User: How does a binder grip a site where greasy side chains lie among charged and polar ones, much of it on loops? The target is a DUF6966 domain-containing protein from Actinomycetes, and the design is a 90-residue minibinder.

Target: MASDPIGELATDIDALLALFERVDEQHWARWARAVRTDIANGDAHCLSRILGVYGGPGSFNDLVIHPMNGHAVNPDDVANANQQLDSLRTRIHQTACDFQHQLRG

Starting binder: MRPIFFANRNFPYFDPEIIEEMFKELARDLGLDEDIELTEEDLDEISSFLESIEEDLEGAEEVDEEAEFIFNRIFLSVLYRIIRRYLRRR

In silico complex, binder last:
Amino acid sequence: MASDPIGELATDIDALLALFERVDEQHWARWARAVRTDIANGDAHCLSRILGVYGGPGSFNDLVIHPMNGHAVNPDDVANANQQLDSLRTRIHQTACDFQHQLRG
Amino acid sequence: MRPIFFANRNFPYFDPEIIEEMFKELARDLGLDEDIELTEEDLDEISSFLESIEEDLEGAEEVDEEAEFIFNRIFLSVLYRIIRRYLRRR
């Protein structure tokens, strides 16, 4: 795969947005839209906005997709939705960290 | 069903039976076997979190819907972290 961290972030954020809209996750969808706007504007602030939500209780890493959290998802689909979320969360974090390191160094 | 409910109560109510049911339901929905028994360490982690919420709310006259939503999301995240540990071992 060609090394294109901005393109990879855009793709993963778009997939994350589609997931959040599908399950009615409004809070993190707003964050994802802000990130997507930063990316579209070529604004490196996207990295700060992304990395700033990884950590602590109540952070993006703590999100679980489930009807008990108000998500529009059938119980049978919960596992797949969270597997997709976990995959995207991990990839986005790694890409953002790698890109930030490249810019600093 | 909510693990922490504040139906106009000044103090959150923690029913161990409801918590166990919520854990089993969440674990099953996330693909973990329903037969997992919570260890004493797992139960201590849950209890410590619930006590911290109770302490934070001590003296509060009423908990609004926004605070209730946030506390329940954080509580479910605690259960999810426990479930993820078991999922990663399989």

Expert: It has to cover nonpolar surface without leaving buried polar groups unpartnered. All structures and binding effects here are model predictions, not experimental findings. Each step mutates the incumbent, the best binder so far.

User: The first step changes binder Leu30 to Glu, Ile74 to Ala and Ser77 to Pro. They touch, respectively, target Val78 and Asn82, Gly58 faintly, and Asp62. What happens?

Expert: The variant comes out behind in the prediction, with no reliable pose. Charge beside a valine and proline within a helix are both plausible causes.

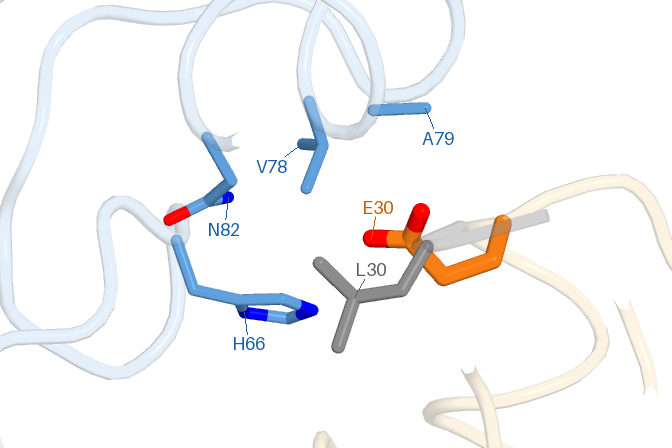
Leu30 to Glu near target His66, Val78, Ala79 and Asn82, with the old side chain gray, the new one orange and target residues blue. In every panel, a dashed line is a polar contact in that particular model; the discussion ignores those that don't recur across predictions.

User: What about Glu25 to Ser, Leu30 to His and Tyr80 to Val? Binder Glu25 has no steady contact, while Tyr80 rests on target Val64 and hydrogen-bonds to Asp86.

Expert: This comes out behind too, and its placement is uncertain. Valine lacks tyrosine's reach and hydroxyl, which may contribute.

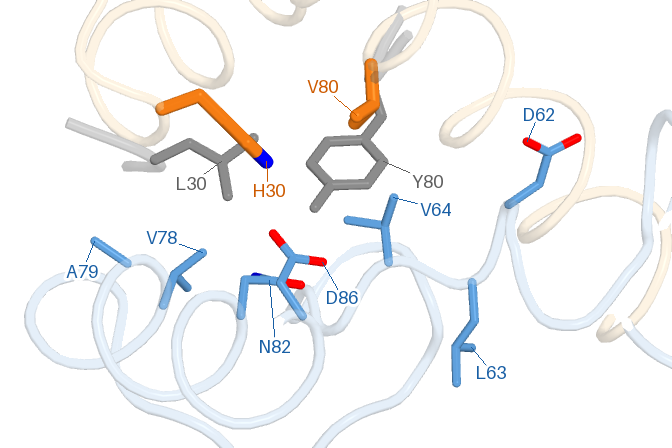
Tyr80 to Val and Leu30 to His near target Val64, Val78, Asn82 and Asp86.

User: And Leu76 to Val? The leucine lies against target Met68.

Expert: It comes out far ahead in the prediction and becomes the incumbent. Val76 touches target Met68 and Asn69, binder Glu25 reaches target His66, and binder Asn72 hydrogen-bonds to the target's Met68 backbone. The shorter side chain probably lets the helix settle closer to this loop.

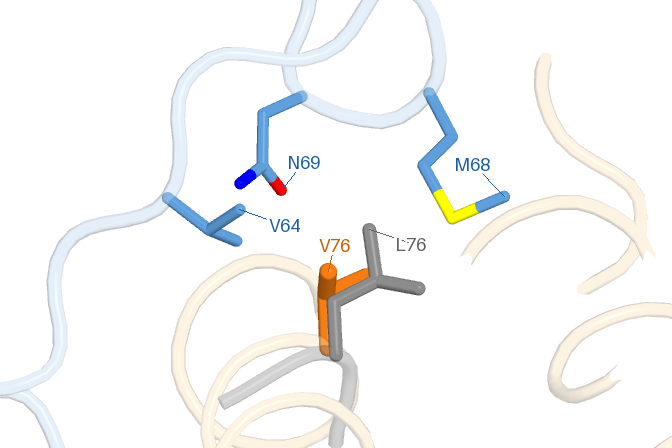
Leu76 to Val near target Val64, Met68 and Asn69.

User: Next are Ile4 to Val, Asn72 to Gln and Ile74 to Met. Ile4 has no lasting contact, Asn72 makes that backbone bond, and Ile74 grazes target Gly58.

Expert: Together they come out ahead and are kept. Gln72 preserves the bond, while Val4 and Met74 make no steady contact. Binder Phe69 and Arg73 now meet target Asn69, though Arg73 loses its bond to target His71. The fit along the loop may improve, but no single mutation can take credit.

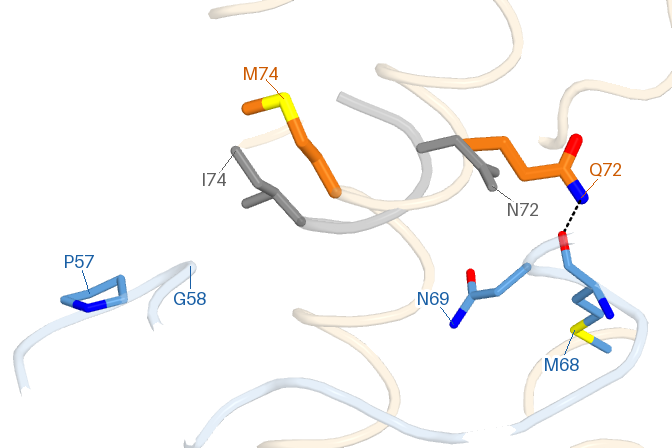
Asn72 to Gln and Ile74 to Met near target Pro57, Gly58, Met68 and Asn69.

User: How about Phe69 to Glu, Gln72 to Ala and Arg73 to Ile? Phe69 covers target Asn69 and Gly70, Gln72 holds the Met68 backbone, and Arg73 binds the Asn69 backbone and forms a salt bridge with target Glu25.

Expert: The prediction puts this far behind, without a dependable pose. Alanine and isoleucine cannot make those polar links, a likely cost.

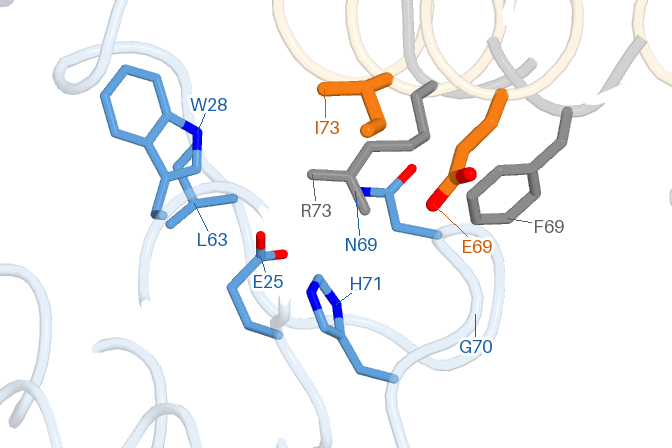
Arg73 to Ile and Phe69 to Glu near target Glu25, Asn69, Gly70 and His71.

User: Suppose Phe69 goes to Trp, Tyr80 to Lys and Arg81 to Gln. Tyr80 now touches target Asp62 and Val64, and Arg81 pairs with Asp62.

Expert: That comes out far behind, with no settled placement. Losing the tyrosine ring and a salt bridge together could explain it.

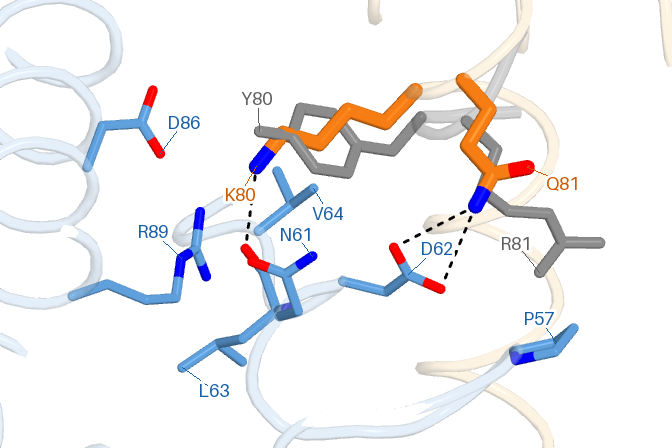
Tyr80 to Lys and Arg81 to Gln near target Asp62, Val64 and Asp86.

User: What of Glu25 to Ala, Asp29 to Glu and Gln72 to Glu? Binder Glu25 leans on target His66 and Met68. Asp29 hydrogen-bonds to target His66, touches Pro75 and Val78, and shares a backbone bond with Ala79.

Expert: This set also lands far behind in the prediction, and no pose is trustworthy. Unlike glutamine, Glu72 cannot donate a hydrogen bond to a backbone carbonyl, and Glu29 may be too long.

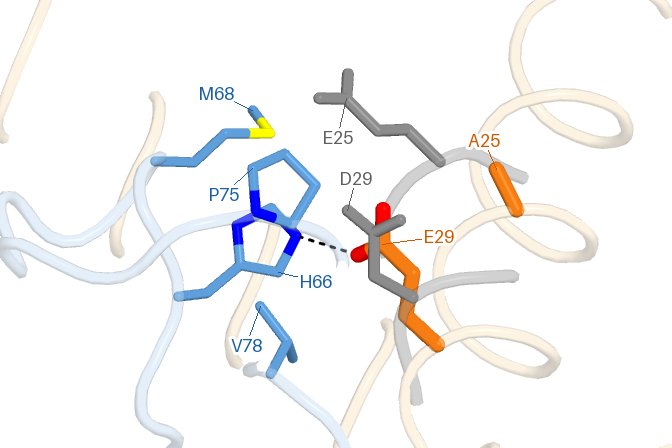
Asp29 to Glu and Glu25 to Ala near target His66, Met68, Pro75 and Val78.

User: Then Glu25 to Arg, Asp29 to Ser and Leu30 to Tyr? Leu30 currently touches target Val64, Val78 and Asn82.

Expert: They come out far behind. Ser29 keeps the bond to target His66 but loses Pro75, and Arg25 touches only Met68. Tyr30 hydrogen-bonds to target Asn82 but leaves Val64. Thinner packing around His66 may outweigh the added bond.

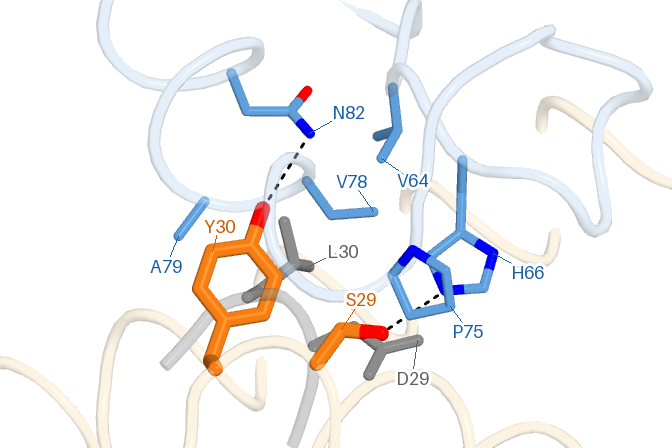
Asp29 to Ser and Leu30 to Tyr near target His66, Pro75, Val78 and Asn82.

User: Consider Asp56 to Met, Glu58 to Asp and Arg84 to Met. Only Arg84 has steady contacts, bonding to the target's Asn61 backbone and pairing with Asp62.

Expert: The trio comes out ahead in the prediction and carries forward. None of the new residues holds a steady contact. Elsewhere, binder Met74 gains target Pro57, Val76 gains Val64, and Ser77 bonds to Asp62, while binder Leu30 and Phe69 lose contacts. The binder seems to shift, and that salt bridge is dispensable here.

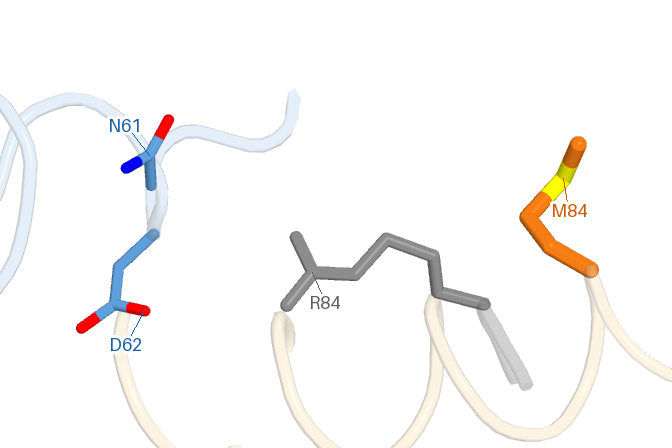
Arg84 to Met near target Asn61 and Asp62.

User: And Phe49 to Thr, Phe69 to Ile and Ser77 to Ala? Neither phenylalanine now touches the target consistently, and Ser77 has its bond to target Asp62.

Expert: This comes out ahead, making a new incumbent. Ala77 still sits against target Asp62 without the bond, Thr49 and Ile69 make no steady contact, and binder Arg73 releases the target's Asn69 backbone. The contacts don't explain the gain, though alanine generally stabilizes helices.

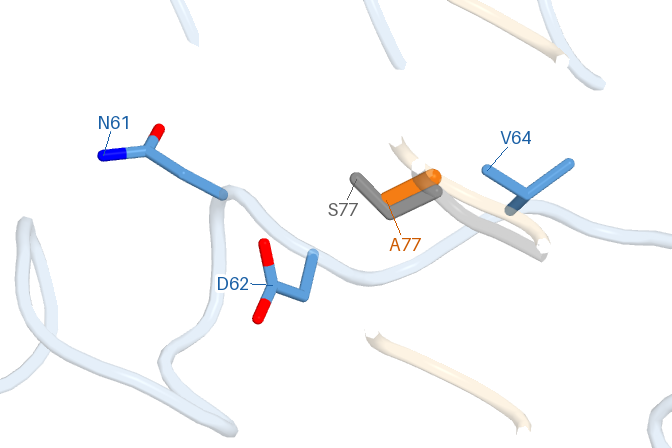
Ser77 to Ala near target Asn61, Asp62 and Val64.

User: What follows from Leu30 to Asp, Gln72 to Glu and Tyr80 to His? Leu30 touches target Val78, Gln72 holds the Met68 backbone, and Tyr80 spans Val64, Asn82 and Asp86.

Expert: The design falls far behind in the prediction and has no clear pose. Extra negative charge may suit this acidic target poorly, and histidine may not reach its Asp86.

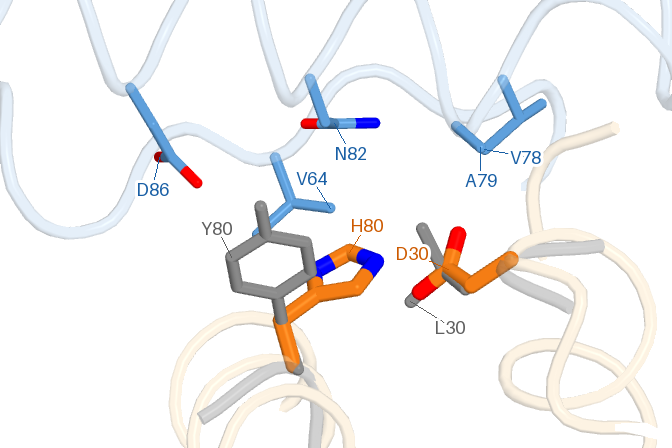
Tyr80 to His and Leu30 to Asp, overlaid on the earlier pose, near target Val64, Val78, Asn82 and Asp86.

User: How do Glu25 to Phe, Leu26 to Trp and Asp29 to Glu fare? All three old residues press on target His66.

Expert: They come out far behind, with the placement unresolved. Larger side chains plausibly crowd that histidine.

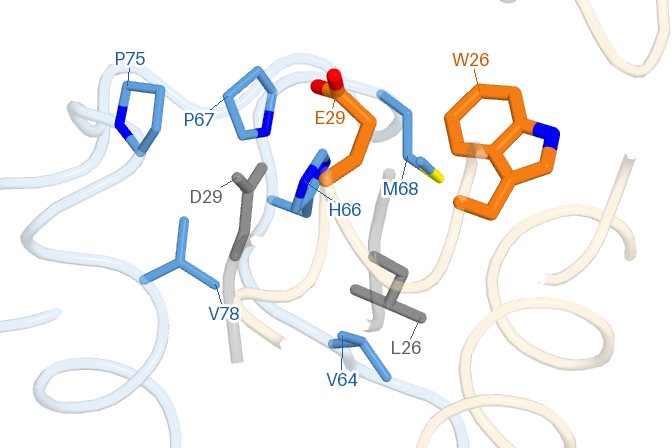
Asp29 to Glu and Leu26 to Trp, overlaid on the earlier pose, near target His66, Met68 and Val78.

User: What about Asp29 to Asn, Ile70 to Phe and Arg73 to Met? Asp29 bonds to target His66, Ile70 brushes Gly58, and Arg73 pairs with target Glu25.

Expert: In the prediction, this comes out far behind. Asn29 keeps the bond but loses packing on target His66 and Pro75. Phe70 rests on target Gly58, and Met73 on Asp62 and Leu63. That new packing apparently cannot offset the losses, including the salt bridge.

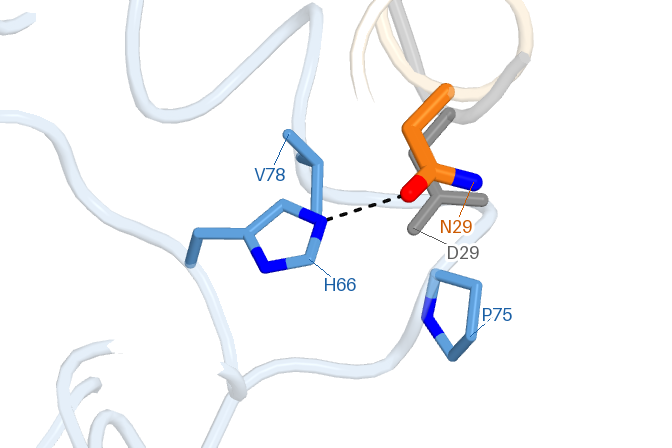
Asp29 to Asn near target His66, Pro75 and Val78.

User: And Leu26 to Phe, Tyr80 to Val and Arg88 to Met? Leu26 touches target His66, Tyr80 still spans Val64 to Asp86, and Arg88 skims Asp86.

Expert: The combination comes out far behind, lacking a credible pose. Losing the tyrosine is again a suspect, though never tested alone.

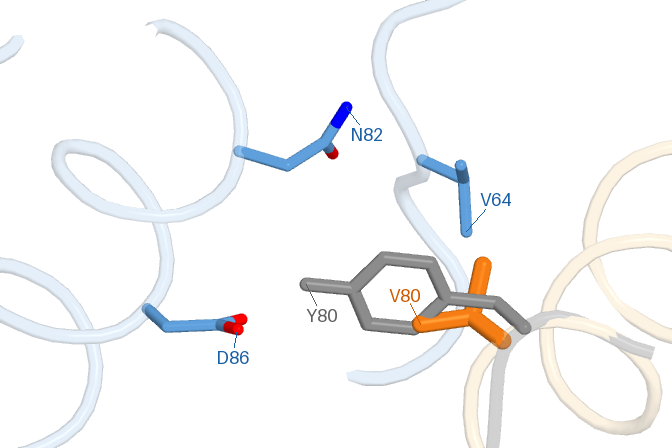
Tyr80 to Val, overlaid on the earlier pose, near target Val64, Asn82 and Asp86.

User: Does Ile70 to Met matter by itself, given its faint contact with target Gly58?

Expert: It comes out about level in the prediction, so Ile70 stays. Met70 packs against target Gly58, while binder Met22 loses target Met68, perhaps an even trade.

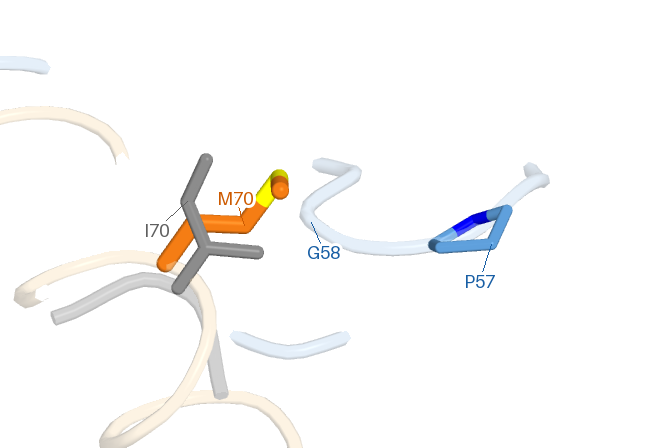
Ile70 to Met near target Pro57 and Gly58.

User: Take Met22 to Trp, Asp29 to Thr and Met56 to Trp. Met22 touches target Met68, Asp29 holds His66, and Met56 now rests on Pro57.

Expert: These come out behind. Trp22 and Thr29 keep their predecessors' contacts, but Trp56 leaves target Pro57 and binder Glu25 leaves target His66. Those losses, or the missing charge at position 29, may be responsible.

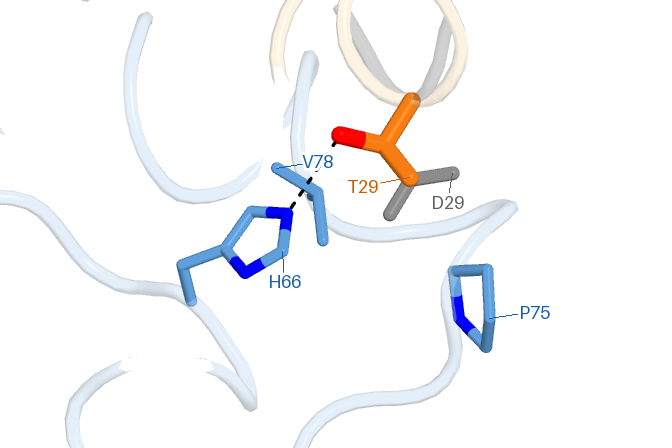
Asp29 to Thr near target His66, Pro75 and Val78.

User: What does Asn8 to Glu do, in a binder loop with no steady target contact?

Expert: The prediction is essentially tied, and Asn8 remains. Glu8 makes no steady contact either, which probably explains it.

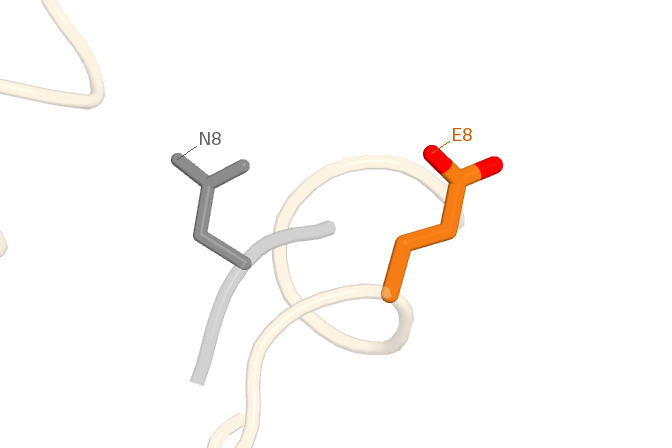
Asn8 to Glu, with the old binder overlaid on the new pose and no target residue close enough to draw.

User: Which design is best overall, and what does this target want?

Expert: The best is the incumbent formed when Thr49, Ile69 and Ala77 join the earlier kept mutations. It comes out far ahead of the start in the prediction, with a confidently modelled interface.

Final binder: MRPVFFANRNFPYFDPEIIEEMFKELARDLGLDEDIELTEEDLDEISSTLESIEEMLDGAEEVDEEAEIIFQRMFVAVLYRIIMRYLRRR

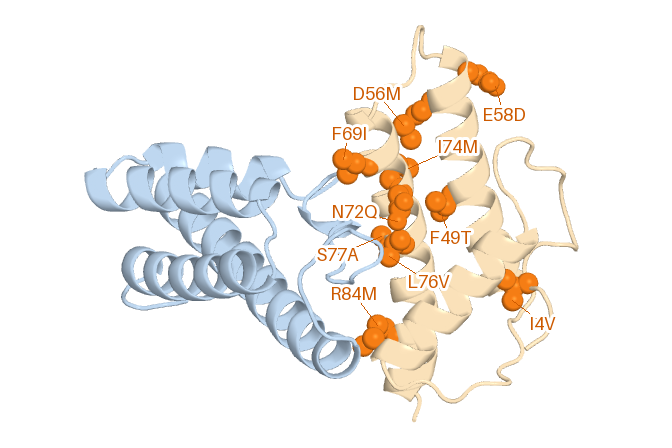
The final complex, with the target pale blue, the binder pale orange and side chains that differ from the start as orange spheres.

The predictions favor a compact nonpolar side chain at binder position 76, against target Val64, Met68 and Asn69. Valine there is the only isolated gain, so the other preferences are inferences from grouped mutations.

On the binder's first helix, they favor Glu25, Leu26 and Asp29 around target His66, with Met22 on target Met68 and Leu30 on target Val78. On its third helix, they favor an amide at 72 for the target's Met68 backbone, Arg73 for target Glu25, a small residue at 77 beside target Asp62, and Tyr80 reaching target Val64, Asn82 and Asp86. Binder Met56 and Met74 add nonpolar cover on target Pro57.

The predictions argue against bulky rings crowding target His66, acids at binder positions 30 and 72, proline at 77, and replacing binder Asp29, Arg73 or Tyr80.